A lone tryptophan sits on a helix of the target, the protein chromosome 7 open reading frame 50 from Boreoeutheria. Leucines and threonines lie nearby, and the site also takes in several basic side chains and a stretch of loop.

Target sequence: DVDTELSPEEKRVLERKLKKERKKAERQRLRESGITAQNPPARHSGAELALAYLCGWAQKHKDWRFQKTRQTWLLLHMYNSDKVPNEHFPTLLAYLEGLQGRARELTVQKAEALMQELDEVGARDPDPLLLEKAQRARQVLQLLS

Starting minibinder, 91 residues: SVRKLFVRVLKRLLREGKYVDADDLLDQTLESVMKQKEAAGEEPDQEDLDELEAYYNAFVAAVKAGMSPEEFANMSDEELEALLKKVAAAQ

Here is the predicted structure of the unmutated complex.
Amino acid sequence: DVDTELSPEEKRVLERKLKKERKKAERQRLRESGITAQNPPARHSGAELALAYLCGWAQKHKDWRFQKTRQTWLLLHMYNSDKVPNEHFPTLLAYLEGLQGRARELTVQKAEALMQELDEVGARDPDPLLLEKAQRARQVLQLLS
Amino acid sequence: SVRKLFVRVLKRLLREGKYVDADDLLDQTLESVMKQKEAAGEEPDQEDLDELEAYYNAFVAAVKAGMSPEEFANMSDEELEALLKKVAAAQ
């Protein structure tokens, strides 16, 4: 029916999009209005949460607990120095040493894939970002293989 | 929402014969969340990650208790909410 309203699925997608836009606009309005008497509770980014998770682990914080999503975030972004800065990478390496099971296997496989990609490109005009990732991957393989 | 995405990814993996385990499901769901957020110029936040963690923990608990991934994918909204509450209380 060409003239019917949005399907239930389309309505849910639209509502989610509108909710996100409303939240974004509200955040912008608060910034533009200046400092309020009391800031709303901070909503941390995934990067902030994952790095705090890692640092809390390293400092043996008494409230630290395993959180799969934070570990997964770190493993997905560990080769992006904008998301996991070089200053935190040694701590991540120490964390990786305790990985077991499938997470460890996939981490090794991903590091091996990065090294293979560098070999396929060869030495001719290599991408600096690939070289940085390969340096991290080499350290991971030395630790976990 | 993360709720609908988690179940949608699980159903897709089962339909395509590509389901592996709970960790792979989480990995693919988080990647999907990140792609949707990137299209909007955003990154996942605490609400996204906490909700995903809750679904992951519920799925792991259900499978450990003997539920098949197919059974989990077909749970009613009411059954799923009850499971999430039960698992959260045990954490």
């Amino acid at each position: 029916d060409v003239d019917t309203e949005l399907s239930p699925e389309e309505k849910r997608v639209l509502e989610r999009k509108l909710k996100k836009e409303r939240k974004k606009a509200e955040r912008q309005r608060l910034r533009e209005s200046g400092i309020t008497a009391q800031n709303p509770p901070a909503r941390h980014s995934g990067a902030e949460l994952a790095l705090a998770y890692l640092c809390g682990w390293a400092q043996k914080h008494k409230d630290w607990r395993f959180q799969k999503t934070r570990q997964t975030w770190l493993l997905l972004h560990m080769y992006n120095s904008d998301k996991v800065p070089n200053e935190h990478f040694p701590t991540l390496l120490a964390y990786l040493e305790g990985l077991q099971g499938r997470a460890r296997e996939l981490t090794v496989q991903k590091a091996e894939a990065l090294m293979q990609e560098l070999d396929e490109v060869g030495a001719r005009d290599p991408d600096p970002l690939l070289l940085e990732k390969a340096q991290r991957a080499r350290q991971v393989l030395q630790l976990l293989s | 929402s993360v709720r609908k995405l988690f179940v949608r990814v699980l159903k897709r993996l089962l339909r395509e014969g590509k389901y592996v385990d709970a960790d792979d499901l989480l990995d693919q769901t988080l990647e999907s969340v990140m792609k949707q957020k990137e299209a909007a110029g955003e990154e996942p936040d605490q609400e996204d990650l906490d909700e995903l963690e809750a679904y992951y923990n519920a799925f792991v608990a259900a499978v450990k208790a003997g539920m098949s991934p197919e059974e989990f994918a077909n749970m009613s909204d009411e059954e799923l909410e009850a499971l999430l509450k039960k698992v959260a209380a045990a954490q």

Every structure and outcome here comes from computer prediction, and none from an experiment.

At the start, the binder's second helix lays Leu30 against the target's Thr72, Trp73 and Leu76, while binder Asp23 pairs with target Lys68. The following loop and third helix meet the target's loop around Arg43 and its helix around Thr69. Each mutant is made from the running best, initially this design, and compared with it. Mutations always refer to the binder.

Do Asp23→Asn and Glu53→Asp compromise recognition of the target? Yes, predicted recognition is severely compromised. In the second helix, Asn23 offers target Lys68 a hydrogen bond in place of a salt bridge. In the third, the shorter Asp53 still bonds to target Thr69 and gains a salt bridge with Arg70, but lets go of Gln67 and Lys68. Both mutations loosen the hold on that lysine, which may explain the loss.

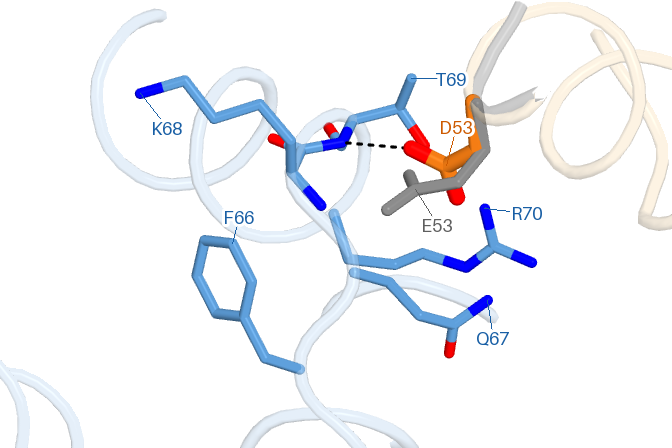
Glu53→Asp near target Lys68, Thr69 and Arg70, with the old side chain gray, the new one orange and target residues blue. In every panel, a dashed line is a polar contact in that particular model; a bond that most other predictions lack is treated as absent in the text.

What do Asp21→Gln and Leu49→Ile do to binding? They greatly impair predicted binding. Asp21, in a loop, only grazes target Arg102, whereas the binder's Leu49, in the third helix, rests against the target's own Leu49, Thr69 and Arg70. Isoleucine branches closer to the backbone and may fit there badly, but the mutant cannot be placed reliably, so this remains a guess.

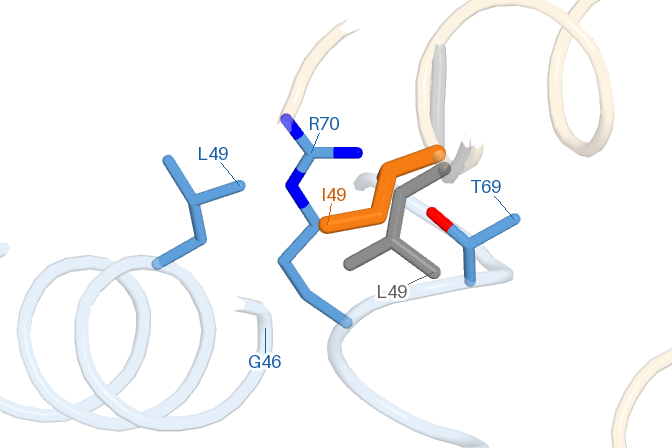
Leu49→Ile laid onto the earlier pose, beside target Leu49, Thr69 and Arg70.

Would Gln46→Leu with Asp50→Thr help or hurt the interaction? Hurt, and badly, in the prediction. Early in the third helix, Gln46 bonds backbone to backbone with target His44 and leans on target Leu49, while Asp50 pairs with target Arg70. The mutant has no dependable docking arrangement to examine. Threonine cannot keep the charge pair, but either mutation could be responsible.

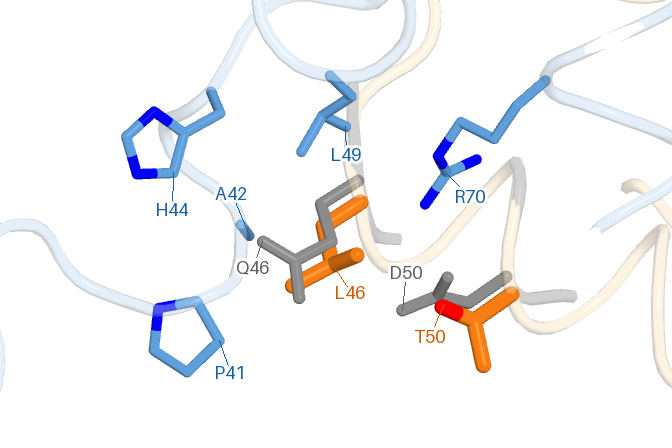
Gln46→Leu and Asp50→Thr with target His44, Leu49 and Arg70.

Say we put Asp23→Val and Met34→Asn into the second helix: gain, loss or no real change in binding? A large predicted loss. Valine removes the charge facing target Lys68, and asparagine puts a short polar group where methionine lay against target Leu76 and His77. Both could matter, though the mutant's position is too uncertain to tell.

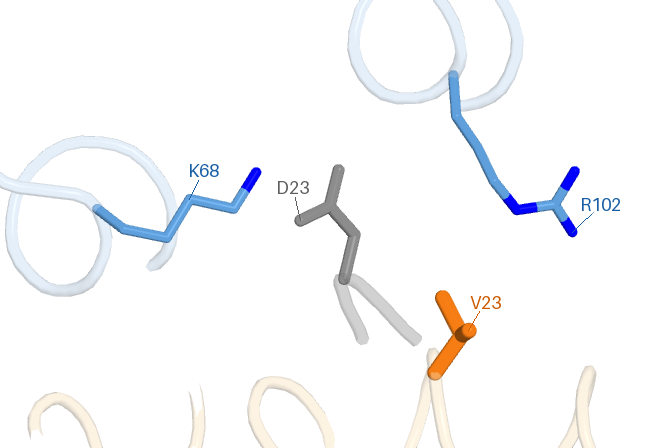
Asp23→Val laid onto the earlier pose, near target Lys68 and Arg102.

Does the mutant with Leu30→Val and Asp48→Glu lose affinity? Yes, predicted affinity is lost. Position 48, in the third helix, has no lasting target contact in either form. Val30 reaches target Thr72 but no longer Trp73 or Leu76, and the binder shifts, giving up bonds to target Arg43 and His44. The smaller hydrophobic side chain at 30 is the likelier cause.

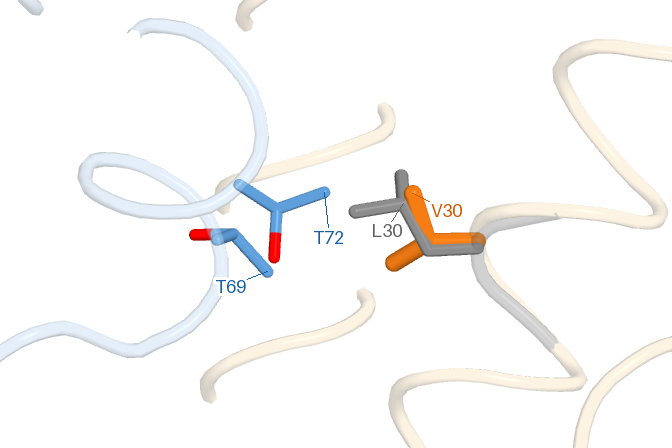
Leu30→Val by target Thr69 and Thr72, with the old binder laid onto the new pose.

Is recognition compromised by Asp23→Asn and Glu43→Lys? Yes, it is predicted to suffer. Asn23 again reduces the salt bridge with target Lys68 to a hydrogen bond. In the binder's loop, reversing the charge at 43 trades a salt bridge with target Lys83 for contact with Ser45. Binder Glu47 also releases target Arg43, so lost charge pairing is a plausible explanation.

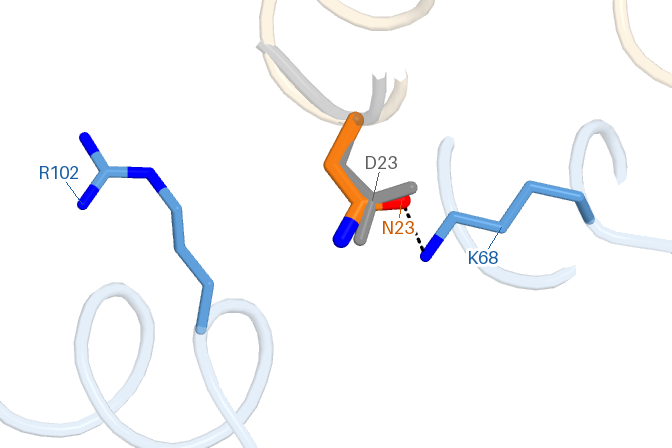
Asp23→Asn beside target Lys68 and Arg102.

How do Ala40→Asp and Glu53→Tyr affect binding? They sharply impair modelled binding. Position 40, late in the second helix, stays clear of the target. Glu53 hydrogen-bonds to the backbone of target Lys68 and Thr69, but the bulky tyrosine merely brushes Lys68, and the binder docks differently. This suggests that the glutamate helps set the binder's orientation.

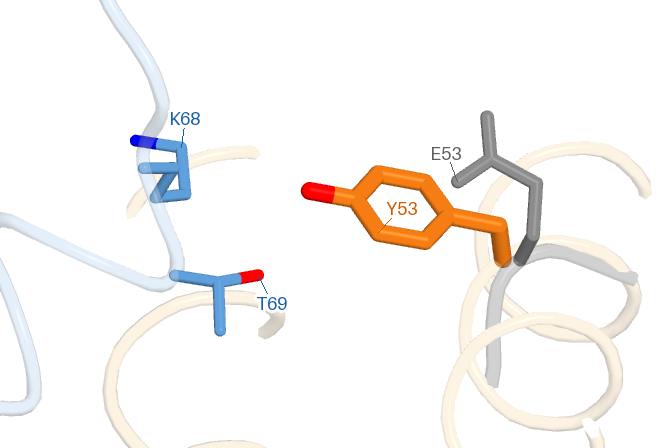
Glu53→Tyr by target Lys68 and Thr69, with the old binder laid onto the new pose.

Would Asp27→Met with Gln46→Glu help or hurt? Help, by a large predicted margin. Asp27, in the second helix, hardly reaches the target, while Met27 settles against its Thr72 and Leu76. Glu46 keeps the contacts that glutamine made. Binder Asp21 and Asp23 now lean on target Arg102, although Asp23 loses its packing against Lys68. A flexible nonpolar side chain probably suits the patch beside binder Leu30, but the two mutations cannot be credited separately. Both are carried forward in the new running best.

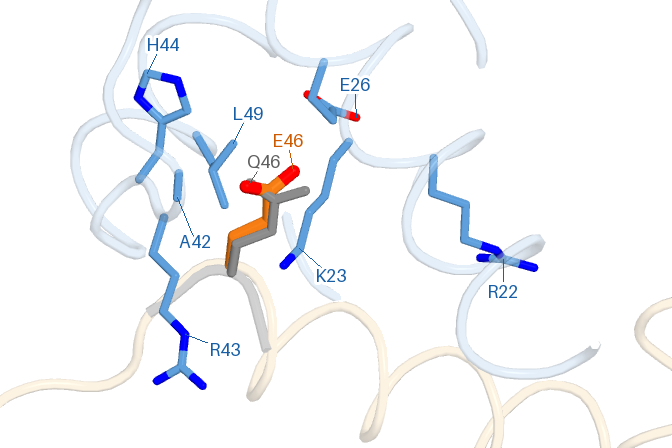
Gln46→Glu near target Arg43, His44 and Leu49, with the old binder laid onto the new pose.

Suppose the third helix receives Leu49→Trp and Tyr56→Met: gain, loss or no real change? A heavy loss of predicted binding. Binder Leu49 now rests only on target Arg70, and tryptophan adds the target's Gly46, Leu49, Thr69 and Trp73. Yet the binder shifts and breaks its backbone bonds to target His44 and Gly46, while Met56 drops tyrosine's contact with target Lys68. The large ring may win its contacts by prying the neighbouring backbone away.

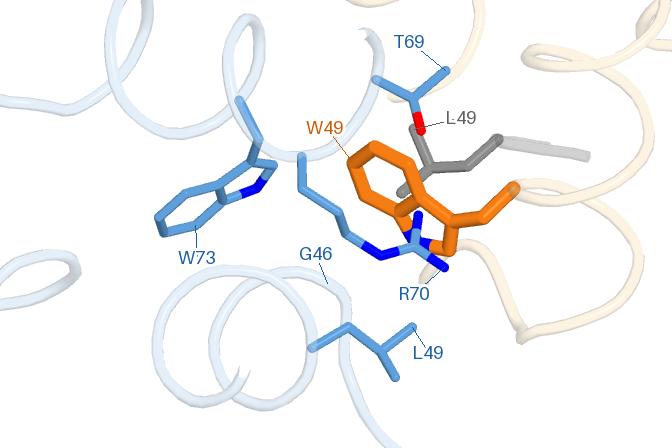
Leu49→Trp among target Gly46, Leu49, Thr69, Arg70 and Trp73.

Does the mutant with Met34→Ala and Pro44→Val lose affinity? No, it gains predicted affinity. Met34 lay against target His77, which alanine scarcely reaches, and Val44 keeps proline's backbone bond from the loop to target Gly46. Binder Glu53 even loses contacts with target Gln67 and Lys68, so the contacts do not explain the gain. This mutant becomes the running best.

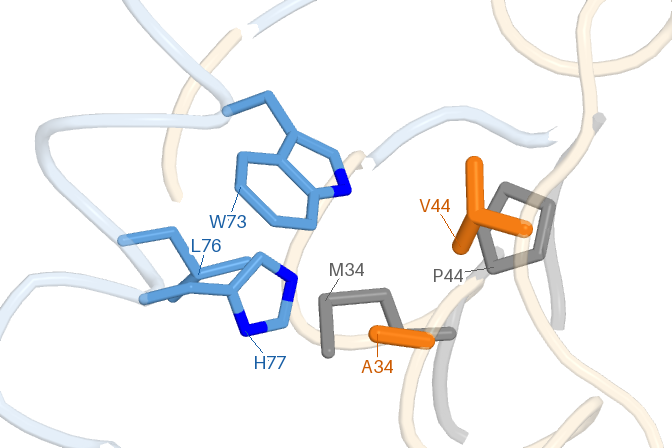
Pro44→Val and Met34→Ala, shown with target Trp73, Leu76 and His77.

Do Leu30→Val and Asp45→Glu compromise recognition? Yes, computed recognition is weaker. Val30 keeps target Thr72 and Trp73 but misses Leu76. In the loop, Glu45 fails to retain aspartate's salt bridge with target Arg43, despite having the same charge. The binder shifts, and new contacts, including a salt bridge from its Glu46 to target Arg70, apparently do not compensate.

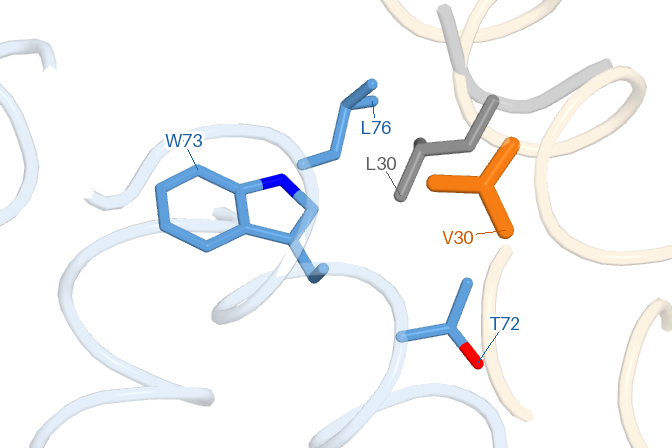
Leu30→Val facing target Thr72, Trp73 and Leu76.

What does Leu30→Val do to binding when paired with Glu47→Asp? The pair is predicted to impair it greatly. This time valine keeps target Thr72 and Leu76 but misses Trp73, again in a shifted pose. In the third helix, the shorter Asp47 gives up the salt bridge with target Arg43. Valine seems too short to span the whole patch that leucine covers.

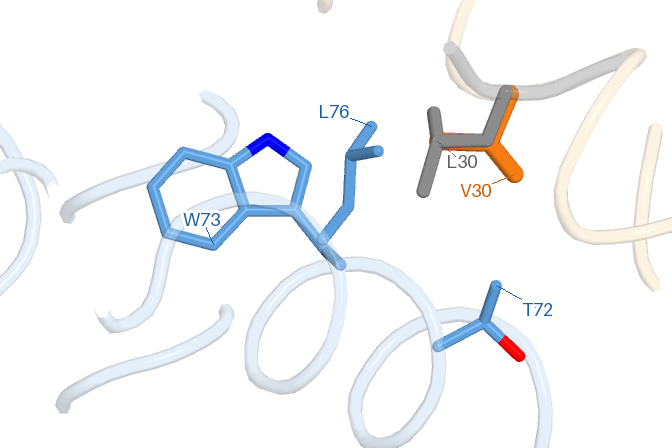
Leu30→Val alongside target Thr72, Trp73 and Leu76.

Would Leu26→Arg with Leu30→Tyr help or hurt the interaction? Hurt, severely, according to the prediction. These leucines lie a turn apart, with Leu26 against target Lys68 and Thr72. No trustworthy placement emerges for the mutant. Arginine might repel the lysine, and tyrosine might crowd the patch around target Trp73.

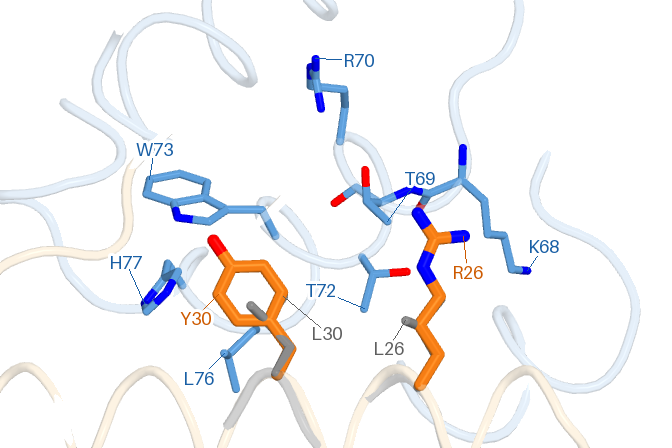
Leu30→Tyr and Leu26→Arg laid onto the earlier pose, near target Lys68, Thr72, Trp73 and Leu76.

Say we introduce Asp24→Asn and Leu49→Asp: gain, loss or no real change? A large loss in computed binding. In the second helix, Asn24 forfeits a salt bridge with target Arg102 and most of its contact with Leu106. Asp49 gains a salt bridge with target Arg70, but the binder shifts, losing its backbone bonds to target His44 and Gly46 and the contact of its Leu30 with target Leu76. The new charge pair seems a poor exchange.

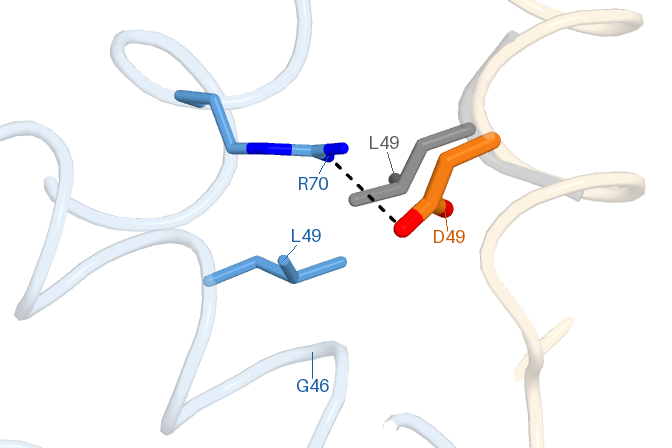
Leu49→Asp by target Gly46, Leu49 and Arg70, with the old binder laid onto the new pose.

Does the mutant with Leu49→Phe and Tyr56→Ala lose affinity? No, predicted affinity is roughly preserved. In a shifted pose, Phe49 reaches the same target residues as tryptophan did, but the backbone bonds to the target's His44 and Gly46 survive. Ala56 loses the contact with target Lys68, so a gain and a loss may cancel. Neither mutation is carried forward.

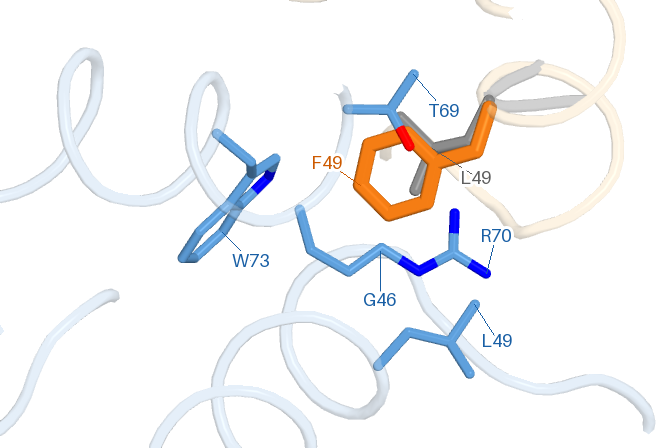
Leu49→Phe near target Leu49, Arg70 and Trp73, with the old binder laid onto the new pose.

Do Leu49→Thr and Tyr56→Glu compromise recognition? Yes, modelled recognition falls steeply. Thr49 hydrogen-bonds to target Arg70 instead of packing against it, Glu56 makes no lasting contact with target Lys68, and binder Asp21 and Asp23 come off target Arg102. Since losing Tyr56 is tolerable alongside Phe49, a small polar residue at 49 is a reasonable suspect, though the glutamate may contribute.

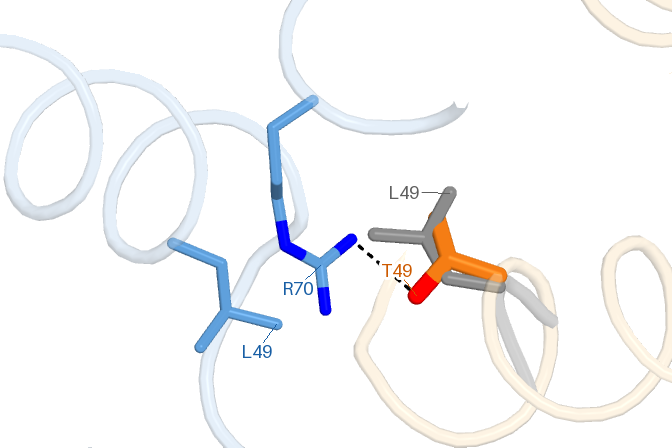
Leu49→Thr by target Leu49 and Arg70, with the old binder laid onto the new pose.

What happens to binding with Asp23→Glu and Leu30→Asn? It is strongly impaired in the prediction. Glu23 keeps the salt bridge with target Lys68 and adds contact with Ala103. Asn30, however, holds only target Thr72, and as the binder shifts, its Leu26 and Met27 lose packing too. A polar amide probably makes a poor partner for the target's Trp73 and Leu76.

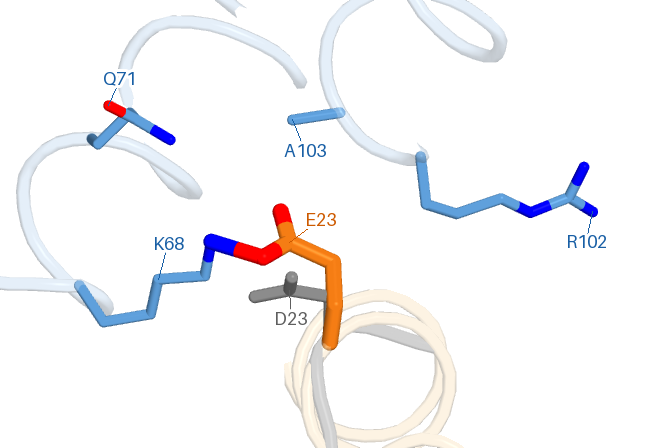
Asp23→Glu near target Lys68, Arg102 and Ala103, with the old binder laid onto the new pose.

Would Leu30→Asn with Glu46→Tyr help or hurt? It is predicted to hurt. Asn30 touches target Thr72 and Leu76 but not Trp73. Tyr46 keeps the backbone pairing with target His44 and the contact with target Leu49, while losing glutamate's packing against Arg43 and His44 and its further hydrogen bond to His44. Either mutation could account for the decline.

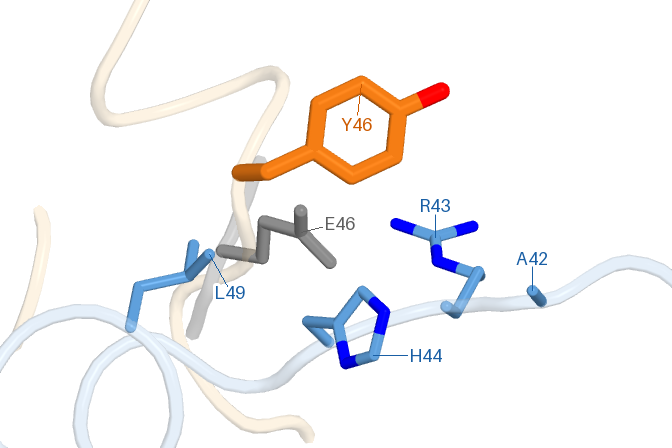
Glu46→Tyr with target Ala42, Arg43, His44 and Leu49.

Say we build in Leu26→Gln and Asp50→Ala: gain, loss or no real change? No real change in predicted binding. Gln26 leaves target Lys68 but still lies against Thr72 and adds a hydrogen bond to it. Asp50 by now only skims target Arg70, so alanine probably sacrifices little. The running best stays as it is.

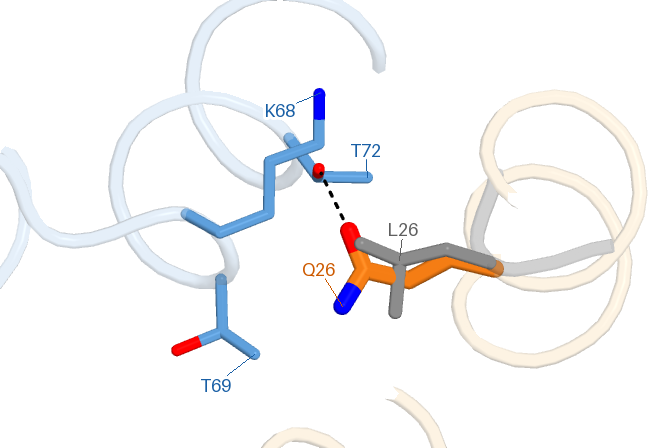
Leu26→Gln beside target Lys68, Thr69 and Thr72.

The best design overall carries Asp27→Met, Met34→Ala, Pro44→Val and Gln46→Glu. It is predicted to bind far better than the starting design, and its interface is modelled with confidence.

Final sequence: SVRKLFVRVLKRLLREGKYVDADDLLMQTLESVAKQKEAAGEEVDEEDLDELEAYYNAFVAAVKAGMSPEEFANMSDEELEALLKKVAAAQ

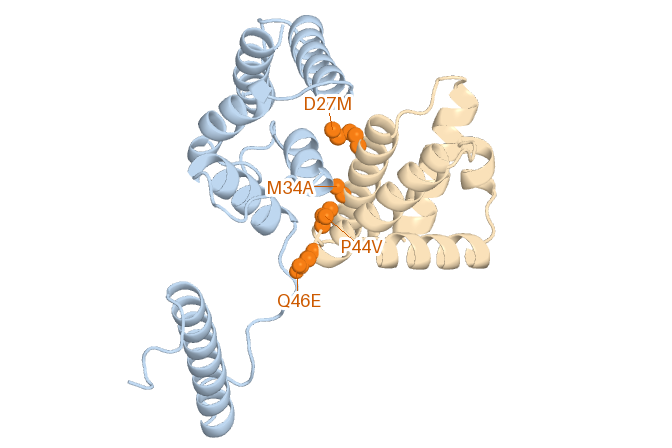
The whole final complex, with the target pale blue, the binder pale orange and side chains that differ from the start as orange spheres.

What does this target want from a binder? Because the mutations come in pairs, single-position lessons are inferences. The predictions favor nonpolar side chains long enough to cover the target's Thr72, Trp73, Leu75 and Leu76: leucine at binder position 30, with methionine at 27. Around that patch they favor acids facing basic residues, with binder Asp23 at target Lys68, Asp24 at target Arg102, and Asp45 and Glu47 at target Arg43. They also favor keeping Glu53 against target Thr69, and the backbones of Val44 and Glu46 bonded to target Gly46 and His44. Binder position 49 suits leucine, or phenylalanine when paired with Ala56, while glutamine at 26 and alanine at 34 and 50 appear acceptable.

The predictions argue against valine, asparagine or tyrosine at 30, and against isoleucine, tryptophan or small polar residues at 49. They likewise discourage neutralizing the acids at 23 and 24 or changing the reach of those at 45, 47 and 53. An added contact appears to be worth little if it pulls the binder's backbone away from the target's loop.